The target is the bacterial molybdopterin synthase sulfur carrier subunit.

Target sequence: MPTVTLLYFANVAEKLGKREESRDVPQGCTPQCLRGTLMHDYRQVGEMFMHCRVAINEEFAADDQELKDGDVVALIPPVSGG

Starting antibody Fv, numbered sequentially along each chain: VH: QVQLQESGPGLVKPSETLSLTCTVSGGSISISDYYWGWIRQPPGKGLEWIGSIDFRGSPNYNPSLKSRVTISVDTSKNQFSLKMNSMTAADTAVYYCARLEEKVLVHKGPSLSLIVDYWGQGTLVTVSS VL: QSALTQPPSVSGAPGQRVAISCTGSSANKGAIDYVHWYQQLPRTAPKLLIYGNDKRYSGVPDRFSGSQSGTSASLVITGLQPEDEADYFCQSNVGSEIRMVFGTGTKVTVL

Predicted complex (target, then binder):
């Protein structure tokens, strides 16, 4: 199972009480797979994960891009401007 | 490729309102990954960010200019605009419209940053009687 | 709104190395964690060279490099060429609102 580093921002990080975690993901997992897994595991955040943009290794990723072992994956919630 | 073109008057009288439009071609202003901004440069001087707006019309402004600046977006025309009230000689500058790209940066701690990846050619606005 | 501080000018002969510093003021020192660099040829719009301190933007030659340490960032041009004669600006973001702040600018002269 690939192991990835997850980075959390803004209100997602606040609700989770952490800004970073290491997680094993299924082989072939994608950003869409990851959102679903996180939504299930962290009900306090819930559907907000479905609205997050995903960046892999500092590049915004397609929803069908496979996660690889050692990837750094940022979950970026929508942010209203000023 | 994406191109940005400023349009509007080159001469504005003191106390009047500047109105500039940026037309975006070769790409859509509705893409959620980008912000659309205005940056000015007085002759022979540095760059000043005026403000930016996302495709939904949510603006951010330079605090020093906020009281007299309005930025708006018209997705149906693929345009965004700048209005700046109460113009003075100090506002004489080249005005650039810009596409701003969000970058996720992690090495010094996780952060979001904005960079300018496309600039318009710039339009000189002179404030004179 | 405080600008980031840059030297007004630097110069070098063709083939030489020049470095341009970018420092925060006491009011915005935290803004220097991630710095971006732009090149502006005379009477043209700026173009992006470096983002995120050290990442070259697409199409930028590897003789341009950047770094950041402490309260200062640096742009280095090695193998200086006549076409590198331009104004160079650093830029950062300030606060949680992602406001953009530019440096005071540095003119690079090729001797």

Every structure and outcome here comes from computation, and none has been measured in an experiment.

## Mutant 1

The starting design, the first incumbent, has no reliably modelled pose and so no known contacts. What happens with tyrosine in place of heavy-chain Ser58 (CDR-H2) and histidine in place of light-chain Tyr51 (framework)?

Prediction: The pair impairs binding in the model. The pose remains uncertain, so contacts cannot explain why.

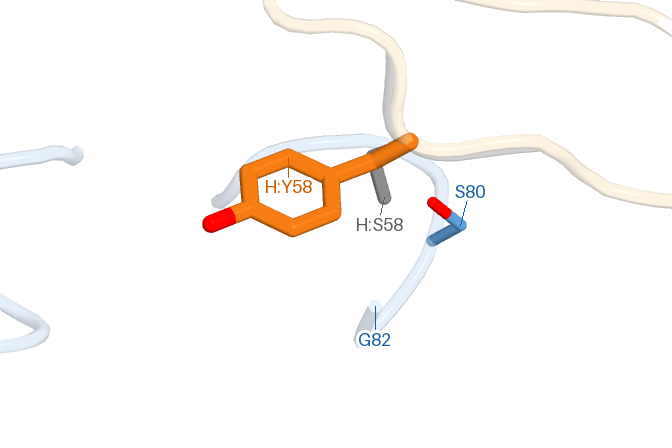
Tyrosine in place of heavy-chain Ser58 near target Ser80 and Gly82, with the old binder laid onto the new pose (old side chain gray, new orange, target blue). Throughout, dashed lines are the polar contacts of just the one model drawn; only those that persist from model to model count as bonds in the text.

## Mutant 2

Heavy-chain Glu102 lies in CDR-H3, its contacts likewise unknown. How does isoleucine fare in its place?

Prediction: The mutant comes out far ahead and becomes the incumbent. Ile102 packs against target Phe60, whose aromatic ring probably suits a hydrophobic neighbor better than a charged one.

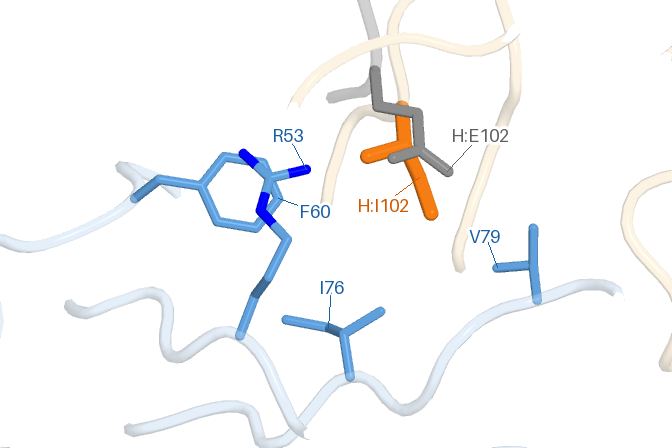
Isoleucine in place of heavy-chain Glu102, with target Arg53, Phe60, Ile76 and Val79.

## Mutant 3

Heavy-chain Asp33, in CDR-H1, rests against target Arg53, forming a salt bridge and a hydrogen bond from its own backbone. What does asparagine do here?

Prediction: It is expected to impair binding, and the incumbent stays. Asn33 leaves Arg53 for target Phe60, while heavy-chain Val104 loses contact with that ring. Asparagine has aspartate's shape without its charge, suggesting that the salt bridge matters.

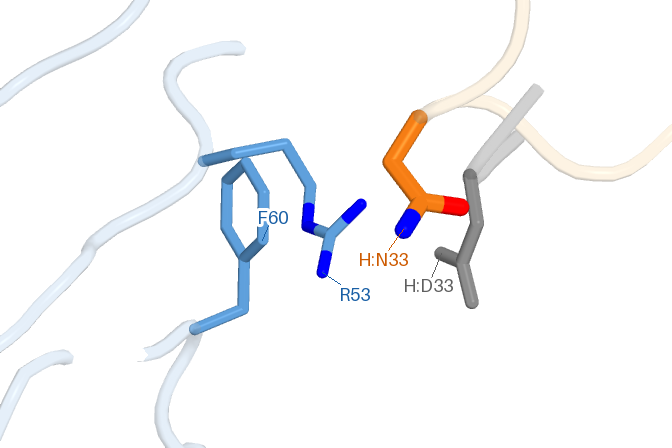
Asparagine in place of heavy-chain Asp33, with target Arg53 and Phe60.

## Mutant 4

Heavy-chain Tyr35 (CDR-H1) packs against target Val79, and heavy-chain His107 (CDR-H3) grazes target Glu58. What follows from leucine in place of Tyr35 and asparagine in place of His107?

Prediction: Modelled binding improves, and both mutations are carried forward. Each position keeps its contact, and heavy-chain Ile102 now reaches Val79 too. The smaller leucine may allow closer packing, though neither mutation is tested alone.

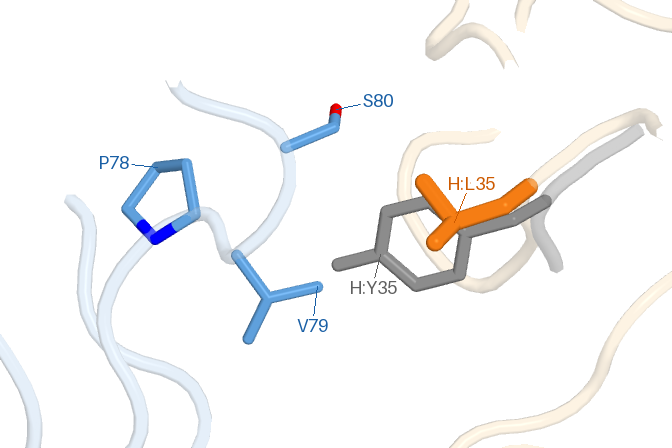
Leucine in place of heavy-chain Tyr35, with target Pro78, Val79 and Ser80.

## Mutant 5

Heavy-chain Val106, in CDR-H3, lies against target Glu58 and hydrogen-bonds to it through the valine backbone. How does histidine compare?

Prediction: It falls far behind the incumbent. His106 trades Glu58 for target Leu7 and Val72. The backbone hydrogen bond to target Arg53 passes from heavy-chain Asp33 to Ser32, and heavy-chain Val104 loses target Phe60. A polar ring may fit poorly beside these aliphatic residues, shifting the binder.

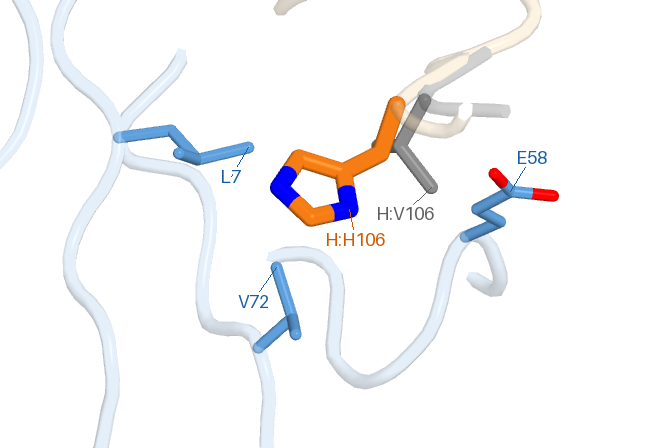
Histidine in place of heavy-chain Val106, with target Leu7, Glu58 and Val72.

## Mutant 6

Heavy-chain Asp33 forms a salt bridge with target Arg53, as does light-chain Lys55 (CDR-L2) with target Glu58. What if asparagine replaces Asp33 and arginine replaces Lys55?

Prediction: The pair is computed to impair binding and is dropped. Arg55 keeps its salt bridge, but Asn33 again swaps Arg53 for target Phe60, which heavy-chain Val104 loses. The missing negative charge is the likelier cause.

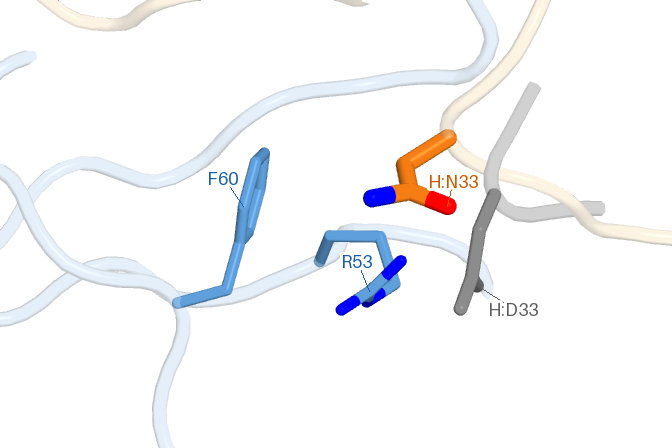
Asparagine in place of heavy-chain Asp33, with target Arg53 and Phe60.

## Mutant 7

In the incumbent, which carries heavy-chain Leu35 and Asn107, Asp33 still pairs with target Arg53. How does asparagine in place of Asp33 fare alone in this setting?

Prediction: It comes out behind, with the same contact changes as in mutant 3. The previous mutant's setback can therefore be explained without light-chain Arg55.

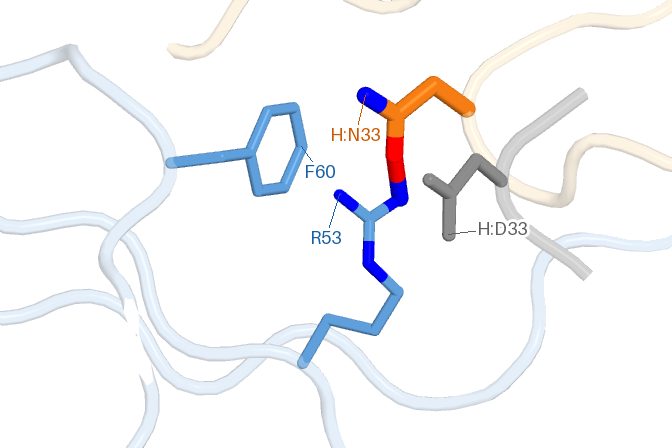
Asparagine in place of heavy-chain Asp33, beside target Arg53 and Phe60.

## Mutant 8

In CDR-H2, heavy-chain Asp54 packs against target Ser80, and Asn60 brushes the target's terminal Gly81 and Gly82. What comes of serine in place of Asp54 and histidine in place of Asn60?

Prediction: Modelled binding is greatly impaired, so neither is kept. Ser54 only skims Ser80, and His60 contacts target Val79 instead of the glycines. The grip on the target's tail may loosen, but either mutation could be responsible.

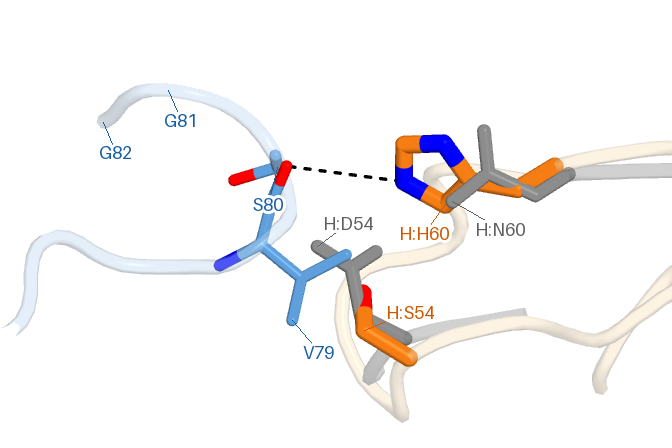
Serine in place of heavy-chain Asp54 and histidine in place of Asn60, with target Val79 through Gly82.

## Mutant 9

Heavy-chain Ile102 contacts target Phe60 and Val79, while heavy-chain Asn107 lightly touches target Glu58. What is the effect of phenylalanine in place of Ile102 and tyrosine in place of Asn107?

Prediction: The incumbent stays far ahead. Phe102 keeps Val79 but loses Phe60, and Tyr107 still only grazes Glu58. A ring at 102 may be too bulky, although the tyrosine could also contribute.

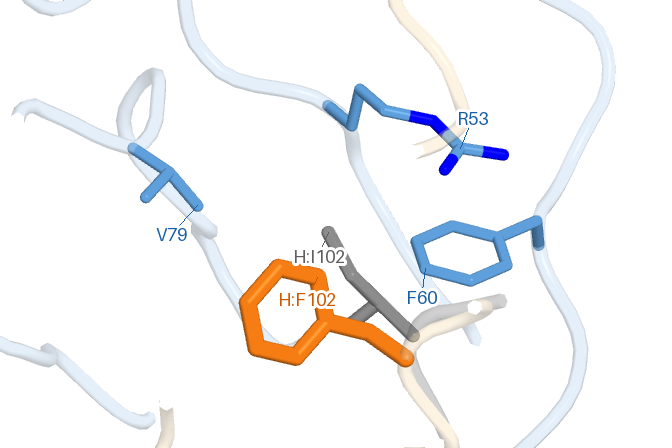
Phenylalanine in place of heavy-chain Ile102, with target Arg53, Phe60 and Val79.

## Mutant 10

Heavy-chain Leu35 rests on target Val79, and heavy-chain Val106 packs against and hydrogen-bonds to target Glu58. What happens with isoleucine in place of Leu35 and leucine in place of Val106?

Prediction: This mutant comes out ahead and takes over as incumbent. Ile35 contacts target Gly82 instead, and heavy-chain Val104 loses target Phe60. Leu106 preserves both Glu58 interactions and adds target Val72. That extra hydrophobic reach plausibly helps, though the credit cannot be divided between the mutations.

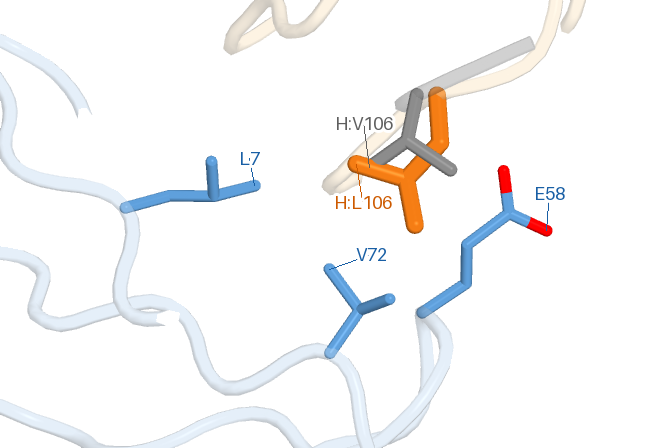
Leucine in place of heavy-chain Val106, with target Leu7, Glu58 and Val72.

## Mutant 11

Heavy-chain Leu106 spans target Glu58 and Val72, whereas light-chain Arg99 (CDR-L3) has no consistent target contact. What about histidine in place of Leu106 and proline in place of Arg99?

Prediction: The pair sharply impairs computed binding and is discarded. His106 leaves Glu58, touching target Leu7 and Val72, while Pro99 makes no lasting contact. Heavy-chain Pro110 gains target Arg19, but Asp33 loses its backbone hydrogen bond to target Arg53, and Val104 loses target Ala55. The resemblance to mutant 5 points to histidine.

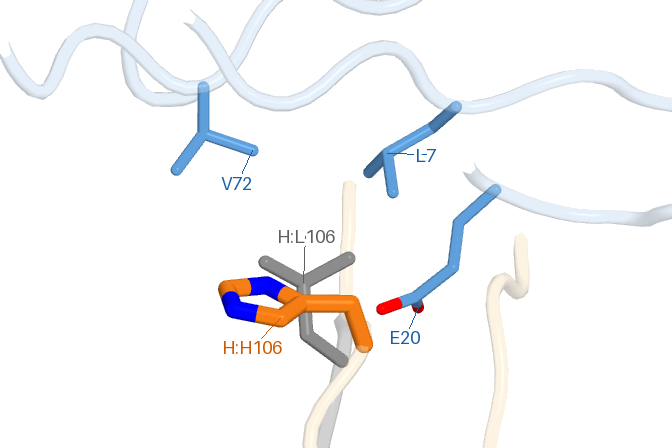
Histidine in place of heavy-chain Leu106 near target Leu7, Glu20 and Val72, with the old binder laid onto the new pose.

## Mutant 12

Heavy-chain Asp33 pairs with target Arg53, and Leu106 contacts target Glu58 and Val72. How does the design respond to asparagine in place of Asp33 together with histidine in place of Leu106?

Prediction: It lands far behind, leaving the incumbent unchanged. Asn33 hydrogen-bonds to Arg53 and touches target Phe60. His106 hydrogen-bonds to Glu58 and packs against it, Val72 and target Leu7, while heavy-chain Val104 loses target Ala55. These hydrogen bonds apparently cannot make up for the lost salt bridge and aliphatic side chain.

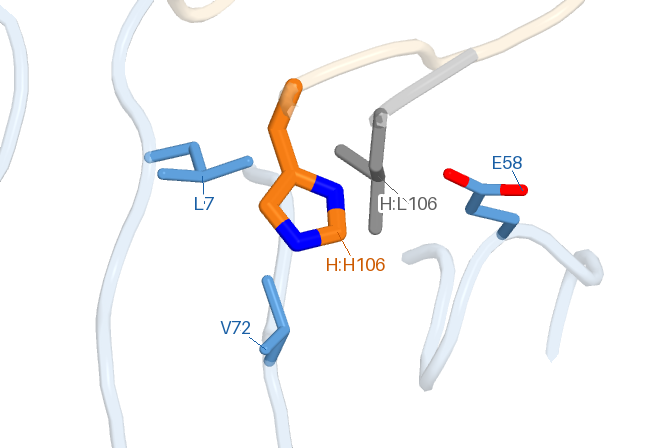
Histidine in place of heavy-chain Leu106, with target Leu7, Glu58 and Val72.

## Mutant 13

Heavy-chain Asp33 holds target Arg53, and heavy-chain Pro59 (CDR-H2) just reaches target Gly81. What do isoleucine in place of Asp33 and methionine in place of Pro59 do?

Prediction: They are expected to impair binding and are not retained. Ile33 leaves Arg53 for target Phe60, Met59 merely brushes target Ser80 through Gly82, and heavy-chain Val104 loses target Ala55. Hydrophobic contact seems a poor substitute for the charge pair, though methionine may share the blame.

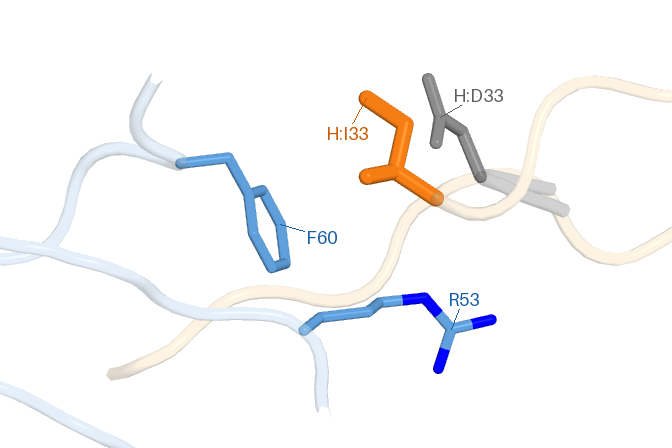
Isoleucine in place of heavy-chain Asp33, with target Arg53 and Phe60.

## Mutant 14

Heavy-chain Leu112, in CDR-H3, packs against target Phe9 and Ile76. How does arginine fare in its place?

Prediction: It comes out behind, so leucine stays. Arg112 keeps both contacts and adds a hydrogen bond to the backbone of target Pro77, while heavy-chain Val104 regains target Phe60. The cost of placing a charge on a hydrophobic patch probably outweighs these gains.

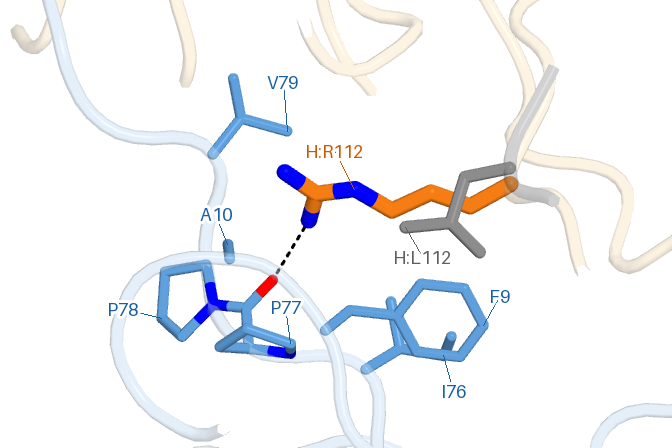
Arginine in place of heavy-chain Leu112, with target Phe9, Ala10 and Ile76 through Val79.

## Mutant 15

Heavy-chain Asp33 engages target Arg53 through both side chain and backbone, while light-chain Arg99 has no stable target partner. What results from asparagine in place of Asp33 and proline in place of Arg99?

Prediction: Modelled binding is impaired, and the incumbent holds. Pro99 finds no partner either. Asn33 keeps the backbone hydrogen bond but loses the packing and salt bridge, again suggesting that the charge matters.

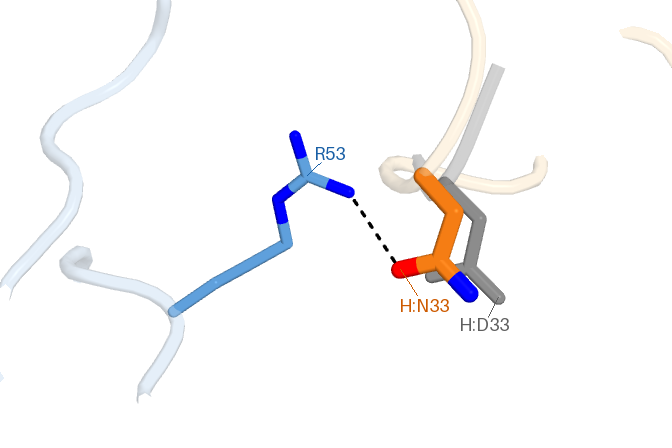
Asparagine in place of heavy-chain Asp33, with target Arg53.

## What the target wants

Mutant 10 is the best design overall, carrying heavy-chain Ile35, Ile102, Leu106 and Asn107. It comes out far ahead of the start in the prediction, with a confidently modelled interface.

Final design: VH: QVQLQESGPGLVKPSETLSLTCTVSGGSISISDYIWGWIRQPPGKGLEWIGSIDFRGSPNYNPSLKSRVTISVDTSKNQFSLKMNSMTAADTAVYYCARLEIKVLLNKGPSLSLIVDYWGQGTLVTVSS VL: QSALTQPPSVSGAPGQRVAISCTGSSANKGAIDYVHWYQQLPRTAPKLLIYGNDKRYSGVPDRFSGSQSGTSASLVITGLQPEDEADYFCQSNVGSEIRMVFGTGTKVTVL

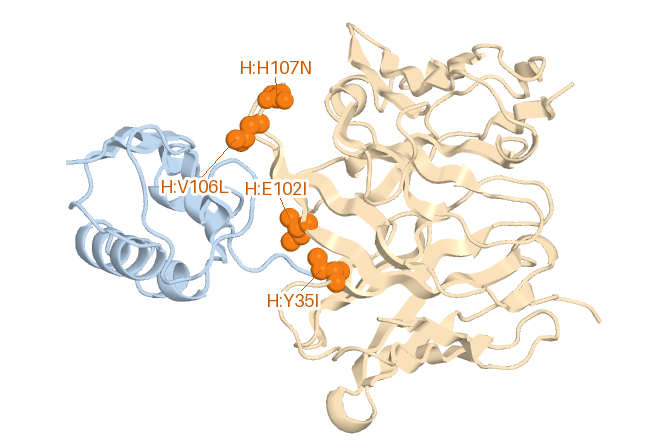
The final complex, with the target pale blue, the binder pale orange and side chains that differ from the start as orange spheres.

The predictions favor aliphatic side chains along CDR-H3. Heavy-chain Ile102 meets target Phe60 and brings the one gain traceable to a single mutation. Heavy-chain Leu106 covers target Glu58 and Val72, and Leu112 covers Phe9 and Ile76. Heavy-chain Val104 (against target Ala55, Glu58 and Ile76) and Pro110 (against Leu7 and Phe9) extend this surface but are never varied.

They also favor complementary charges: aspartate at heavy-chain 33 for target Arg53 and, less directly tested, a positive residue at light-chain 55 for target Glu58. At the target's tail, heavy-chain Ser52 and Ser58 hydrogen-bond to the Gly81 backbone, Asn60 packs against that glycine, and Ile35 contacts Gly82, suggesting that modestly sized side chains suit this region.

The models argue against an uncharged residue at heavy-chain 33, histidine at 106 and arginine at 112. Phenylalanine at 102 and the CDR-H2 substitutions tried here also merit caution, though they are seen only in pairs.